Scientist: The target is the protein with UniProt accession Q9P4D8: MDFMKPETVLDLGNIRDALVRMEDTIIFNFIERSQFYASPSVYKVNQFPIPNFDGSFLDWLLSQHERIHSQVRRYDAPDEVPFFPNVLEKTFLPKINYPSVLASYADEINVNKEILKIYTSEIVPGIAAGSGEQEDNLGSCAMADIECLQSLSRRIHFGRFVAEAKFISEGDKIVDLIKKRDVEGIEALITNAEVEKRILDRLLEKGRAYGTDPTLKFTQHIQSKVKPEVIVKIYKDFVIPLTKKVEVDYLLRRLEDEEDDDATQKSGGYVDRFLSSGLY

The starting nanobody is: QVQLVESGGGLVQAGGSLRLSCAASGFTFRSYAMAWFRRAPGKEREFVAYIYSSGGRTEYTDSVKGRFTISRDHAKNTVSLQMNSLRPEDTAVYYCAKDWGFEEVYFDHWGQGTRVTVSA

Modelled complex:
Amino acid sequence: MDFMKPETVLDLGNIRDALVRMEDTIIFNFIERSQFYASPSVYKVNQFPIPNFDGSFLDWLLSQHERIHSQVRRYDAPDEVPFFPNVLEKTFLPKINYPSVLASYADEINVNKEILKIYTSEIVPGIAAGSGEQEDNLGSCAMADIECLQSLSRRIHFGRFVAEAKFISEGDKIVDLIKKRDVEGIEALITNAEVEKRILDRLLEKGRAYGTDPTLKFTQHIQSKVKPEVIVKIYKDFVIPLTKKVEVDYLLRRLEDEEDDDATQKSGGYVDRFLSSGLY
Amino acid sequence: QVQLVESGGGLVQAGGSLRLSCAASGFTFRSYAMAWFRRAPGKEREFVAYIYSSGGRTEYTDSVKGRFTISRDHAKNTVSLQMNSLRPEDTAVYYCAKDWGFEEVYFDHWGQGTRVTVSA
Repeated sequence: MDFMKPETVLDLGNIRDALVRMEDTIIFNFIERSQFYASPSVYKVNQFPIPNFDGSFLDWLLSQHERIHSQVRRYDAPDEVPFFPNVLEKTFLPKINYPSVLASYADEINVNKEILKIYTSEIVPGIAAGSGEQEDNLGSCAMADIECLQSLSRRIHFGRFVAEAKFISEGDKIVDLIKKRDVEGIEALITNAEVEKRILDRLLEKGRAYGTDPTLKFTQHIQSKVKPEVIVKIYKDFVIPLTKKVEVDYLLRRLEDEEDDDATQKSGGYVDRFLSSGLY
Repeated sequence: QVQLVESGGGLVQAGGSLRLSCAASGFTFRSYAMAWFRRAPGKEREFVAYIYSSGGRTEYTDSVKGRFTISRDHAKNTVSLQMNSLRPEDTAVYYCAKDWGFEEVYFDHWGQGTRVTVSA
């Protein structure tokens, strides 16, 4: 998909291809993080004497990464959602004007605080090599944590694109549910147990395959400590539910982009009119 | 009230051709990907061909590549399967299916099927 071409971004085939590739990235990042012990000092507020900062070592390192990456346009991209929006800085590269494919409030749909909490309290203990500290690897551990967090954030917030594409395809039905504030009706529309089972089964197969791939020899050693079932449980208990939350929160507000044009249908979403025109 | 109605099945000799058609109604046809599946006697239903909503991208099971062509007509709300160089192993009931159009491929509606018999 090409974020400069709206027709490629809200194509469900392209969205699905991206979601499947994001699974591979998440699995790989979990395997890399599993090389380290839990290292709870990484997540303890004020464990290290970081000047002018109140937070954990991970909080500090991730915030600095986001500050630097914003200067090279990372968070100008529609699919990137920051953990620390207040640290973002102006880019020194020529600005890219991405076409608006998501609703105007899309940047306000941000569950990264919850992702960070779940990651440190639930995910790390589940995938770590052991419960202790590795004092000589704190930086490397936190770098692996950043990769995990950023890939989880991207996968979960990609639900905004899924929600927009669904709104376009089933507009009248979803509009009625939004007007009624029917959260459960929206959730039921986007939920399917057979689909969830297929996602979890695919993750189980991928987790096993990564353990048998000759190009990932070092991961076979680590795979004995991180079972594919743990990866599946993280998806079932956290990734899927948070993605649904993003989708529901996005849909509930979707009519806000149409509130100024009671006499026209144009603001029913830029992409909605694109798809209804028969292109692609 | 999604409806998918297949037609065009019948008896044909090996090496022959047949064209299946699926009339779709009750949904915004152009917004959804469509597929053909088949069920041979005593076997499970298997994937045959898939066409994206735009019609520009298609997928096929290996055993039919180069012989079968899936197409769609937005004006008629139809999906077609052109089957060439037919073989006895292509004998099956063929089903049209609608993708539900969300984060995963899932077929939420199916037709009743049309029977294709390929004689030696």

Colleague: All structures and effects on binding here are computed predictions, not measurements.

Scientist: What's the verdict on swapping R30H and E103Y into the binder?

Colleague: Predicted neutral, so the starting design remains the template, our best so far. Position 30 has no steady contact either way. In CDR3, Tyr103 replaces a like-charge pairing with target Glu247 by a hydrogen bond and adds packing, including on target Leu19 and Ile199. Binder Trp100 loses its contacts, though, which may cancel the gain.

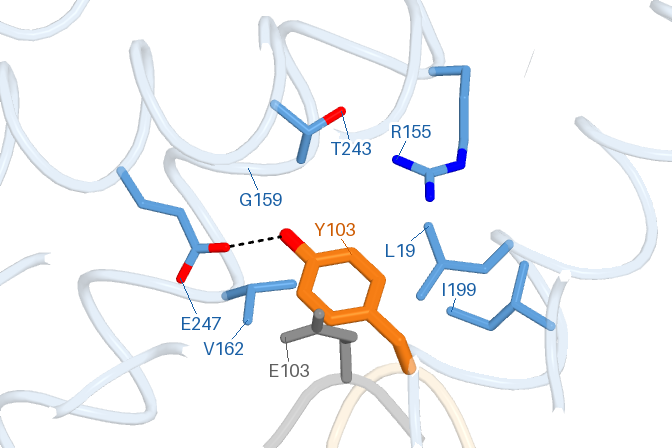
E103Y, old side chain gray and new orange, with target residues in blue, including Leu19, Val162, Ile199 and Glu247. In every panel, a dashed line is a polar contact in that particular model; some don't hold up in repeat predictions, and the text doesn't count them.

Scientist: Does F27R with V105T reduce the binder's affinity?

Colleague: Yes, predicted affinity falls, and the template stays. Binder Phe27 has no stable contact, while Val105 rests against target Arg16 and bonds through its backbone to target Arg198. The candidate can't be placed reliably, so contacts can't tell us which swap is responsible.

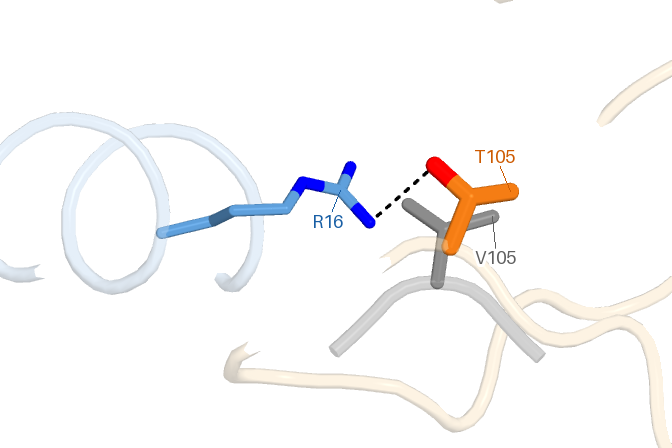
V105T beside target Arg16.

Scientist: Tell me if A33G with V105T compromises binding.

Colleague: It doesn't; it strengthens predicted binding, and this becomes the template. Neither residue at 33 holds a contact. Thr105 keeps the backbone bond to target Arg198 and hydrogen-bonds to target Arg16, where valine only packs. A similarly sized side chain with a hydroxyl plausibly suits that charged neighbour, though the swaps aren't separated here.

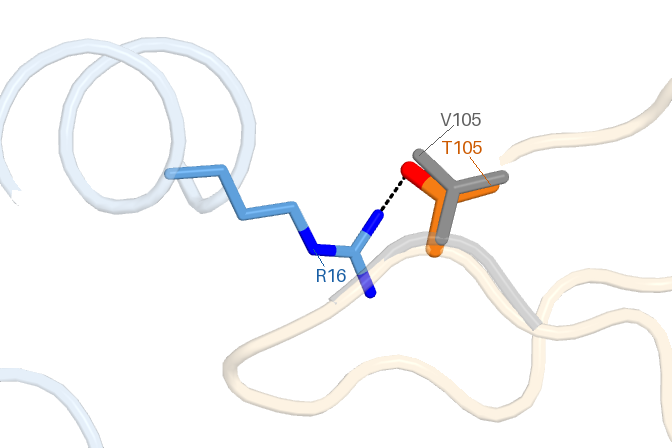
V105T with target Arg16.

Scientist: Tell me whether F102L affects binding.

Colleague: It doesn't appear to in the predictions, so Phe102 stays. Leucine retains the backbone bond to target Arg16 and packing on target Lys166 and Ile190, but no longer reaches the target's Val162 or Glu247. A smaller hydrophobic group seems adequate.

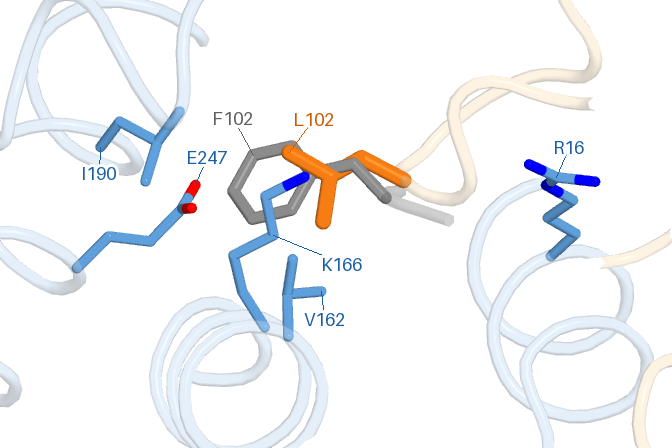
F102L among target Arg16, Val162, Lys166, Ile190 and Glu247.

Scientist: Your verdict on T28R with H109Y?

Colleague: Neutral as modelled, and neither is kept. In CDR1, Thr28 grazes target Ser169, whereas the longer arginine hydrogen-bonds to the backbone of target Ile168. Binder Thr105 loses its backbone bond to target Arg198, possibly offsetting that. Position 109 makes no lasting contact with either side chain.

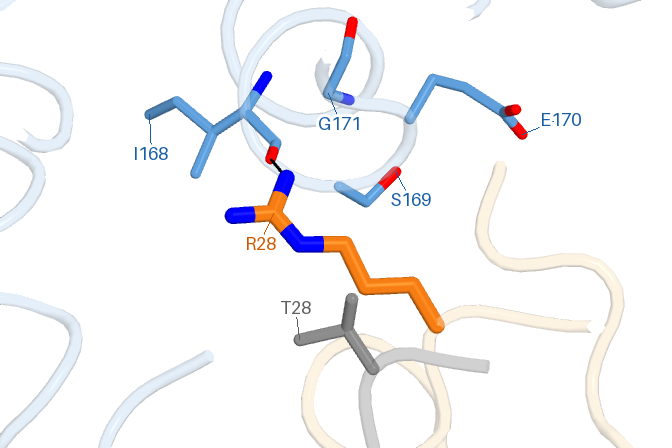
T28R near target Ile168, Ser169, Glu170 and Gly171.

Scientist: Does F102Y reduce affinity for the target?

Colleague: No, computed affinity is about the same, and the template stands. Tyrosine keeps the backbone bond to the target's Arg16 and packing on its Lys166, trades the other packing for its Leu12 and Ala165, and hydrogen-bonds to its Ser169. Binder Trp100, Glu103 and Glu104 each lose a contact while CDR1 gains some, suggesting an even exchange.

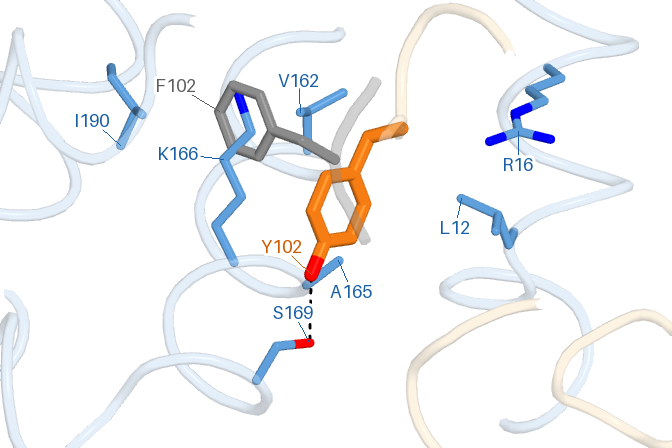
F102Y with target residues including Leu12, Arg16, Ala165, Lys166 and Ser169.

Scientist: Tell me if T28K compromises binding.

Colleague: It doesn't; predicted binding is slightly stronger, and Lys28 joins the template. Threonine brushes target Ser169, and lysine brushes target Ile168 as well. Such faint contacts don't really explain the gain.

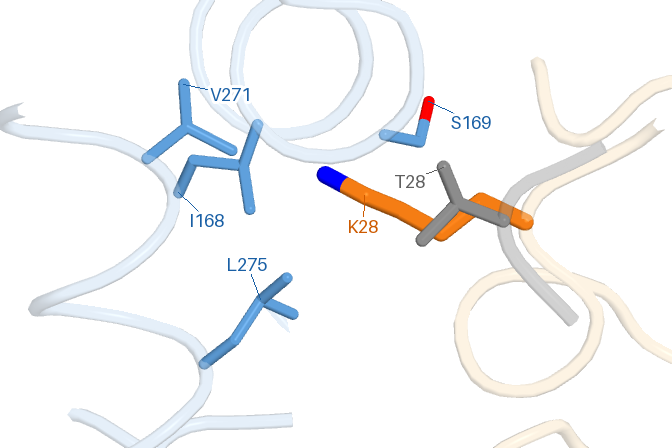
T28K near target Ile168, Ser169, Val271 and Leu275.

Scientist: Tell me whether G101A with H109Y affects binding.

Colleague: It isn't predicted to, so both are left behind. Binder Gly101 only skims the target, while Ala101 packs against target Val195 and makes a backbone bond to target Arg16. Position 109 still has no steady partner. Binder Lys28 gains a salt bridge to target Asp272, but binder Trp100 and Phe102 lose contacts, perhaps balancing the gains.

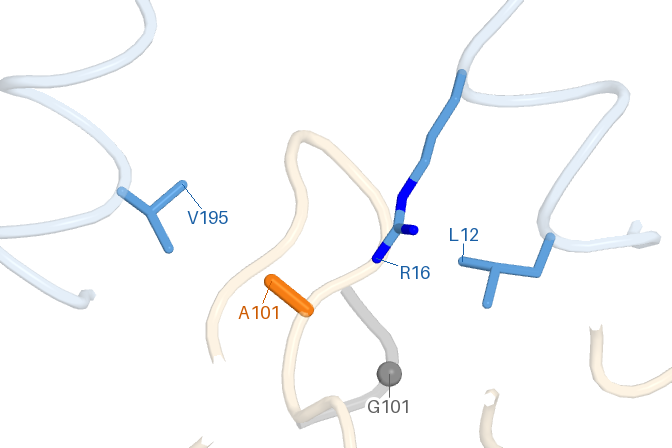
G101A with target Leu12, Arg16 and Val195.

Scientist: Verdict on the reversal G33A?

Colleague: Beneficial in the predictions, and it becomes the template. Alanine lightly touches target Leu12, where glycine has no regular contact. Binder Tyr50 and Gly101 gain hydrogen bonds to target Arg16, and binder Tyr52 packs against target Leu12, although binder Trp100 and Phe102 shed some contacts. The methyl group may help position the surrounding loops. This also suggests that V105T drives the earlier paired gain.

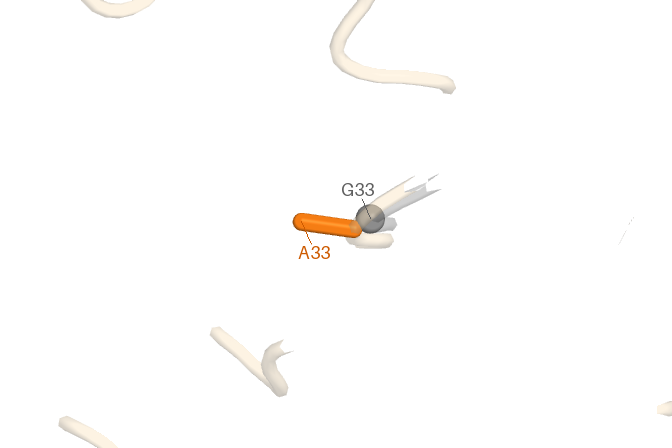
G33A, with no target residue close enough to be drawn.

Scientist: Does K28T with G56S reduce affinity?

Colleague: No, expected affinity is about level, and the template is unchanged. In this template, Lys28 hydrogen-bonds to the backbone of target Ile168 and lies against target Ser169; threonine merely grazes the latter. Position 56 engages nothing consistently, before or after. Lysine's contacts therefore seem to be worth little, unless Ser56 compensates.

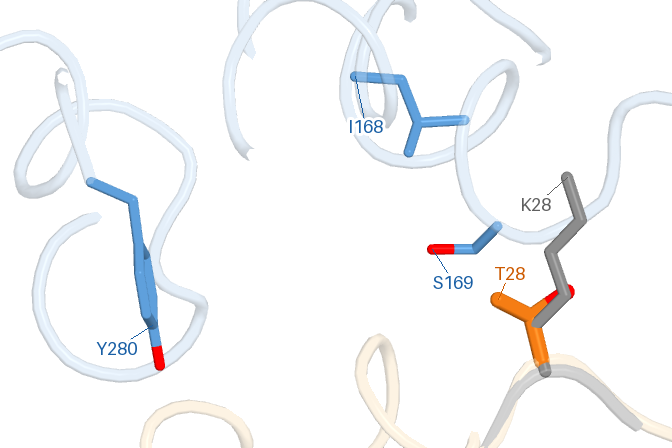
K28T near target Ile168, Ser169 and Tyr280.

Scientist: Tell me if T105E compromises binding.

Colleague: No, modelled binding is intact but no better, so Thr105 stays. Glutamate gives up the hydrogen bond to target Arg16 and adds a salt bridge to target Arg198, keeping the backbone bond there. A polar contact with either arginine may serve equally well.

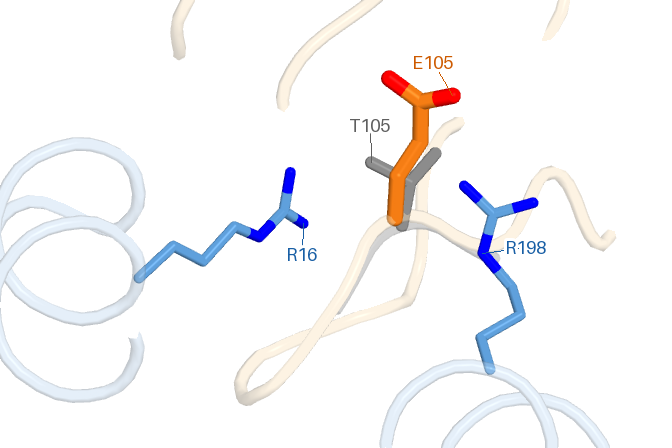
T105E with target Arg16 and Arg198.

Scientist: Tell me whether S31M with A33G affects binding.

Colleague: It doesn't appear to, as computed, and the template holds. Met31 extends serine's packing on target Ser169 to target Ile168, while Gly33 loses the light touch on target Leu12. Since alanine beats glycine when compared alone, methionine's larger surface or new contacts elsewhere may be making up the difference.

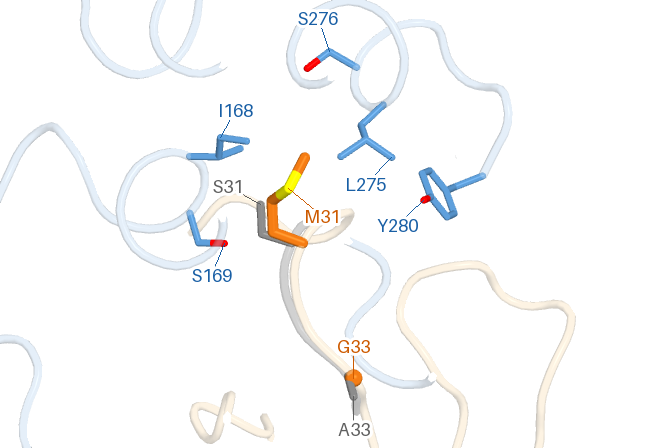
S31M and A33G with target Ile168, Ser169, Leu275, Ser276 and Tyr280.

Scientist: Verdict on E104D?

Colleague: Predicted neutral, so Glu104 remains. The shorter aspartate preserves the salt bridge to target Arg202, adding another to target Arg198 and a backbone bond to target Arg16. Binder Tyr106 loses its packing on target Val195. The negative charge may matter more here than length.

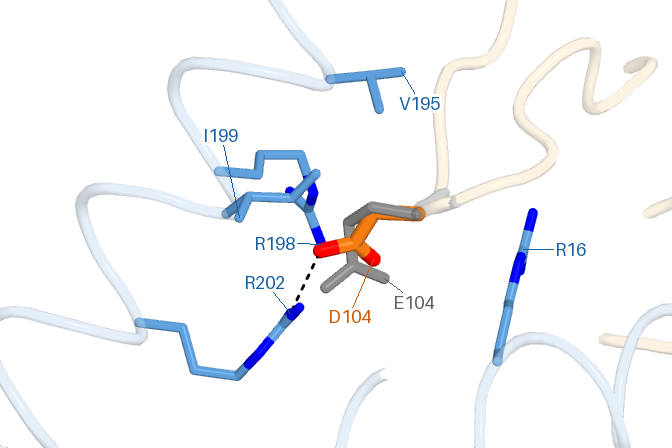
E104D among target Arg16, Val195, Arg198, Ile199 and Arg202.

Scientist: Does A33G with H109Y reduce affinity?

Colleague: Yes, predicted affinity dips slightly, and the candidate is dropped. Position 109 again has no stable contact. Gly33 and binder Tyr52 lose touch with target Leu12, and binder Tyr50 and Gly101 lose their bonds to target Arg16, though binder Trp100 and Phe102 gain contacts. This largely reverses the G33A changes, making glycine the likelier cause.

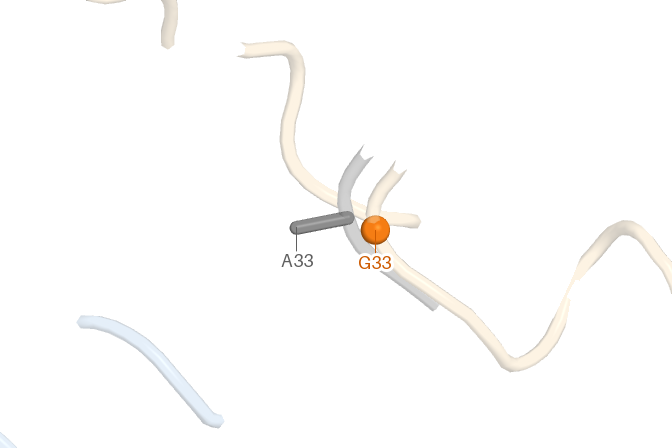
A33G, with no target residue near enough to be shown.

Scientist: Which design is best overall?

Colleague: The template carrying T28K and V105T, with Ala33 restored. It is predicted to bind far better than the start, with moderate confidence in its interface: QVQLVESGGGLVQAGGSLRLSCAASGFKFRSYAMAWFRRAPGKEREFVAYIYSSGGRTEYTDSVKGRFTISRDHAKNTVSLQMNSLRPEDTAVYYCAKDWGFEETYFDHWGQGTRVTVSA

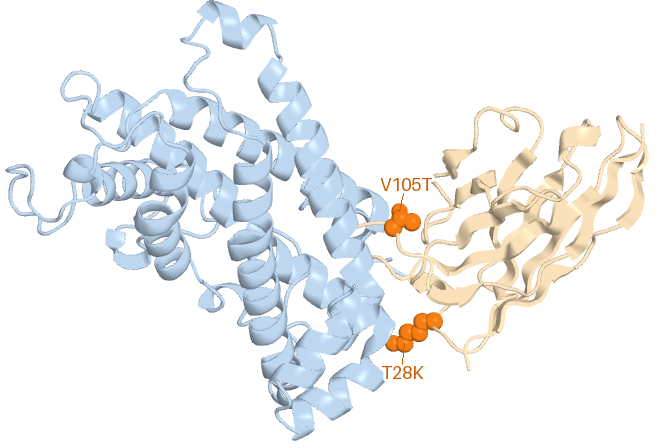
The final complex, target pale blue and binder pale orange, with the T28K and V105T side chains as orange spheres.

Scientist: So what does this target want from a binder?

Colleague: The predictions favor polar partners for its arginines. Target Arg16 takes a salt bridge from binder Asp99 and hydrogen bonds from the binder's Tyr50, Thr105 and backbone at 101 and 102. Either acid at binder position 104 pairs with target Arg202, and threonine or glutamate suits 105.

The binder's aromatic Tyr52, Trp100, Phe102 and Tyr106 supply packing, with leucine or tyrosine tolerated at 102. Binder Arg57 pairs with target Asp17, and binder Tyr32 with target Glu170. Alanine is favored at binder position 33, and lysine only slightly at 28.

The predictions argue against glycine at 33 and, less certainly, arginine at 27. They also caution against chasing extra contacts at one position, since gains at 101 or 103 come with losses nearby and no net improvement.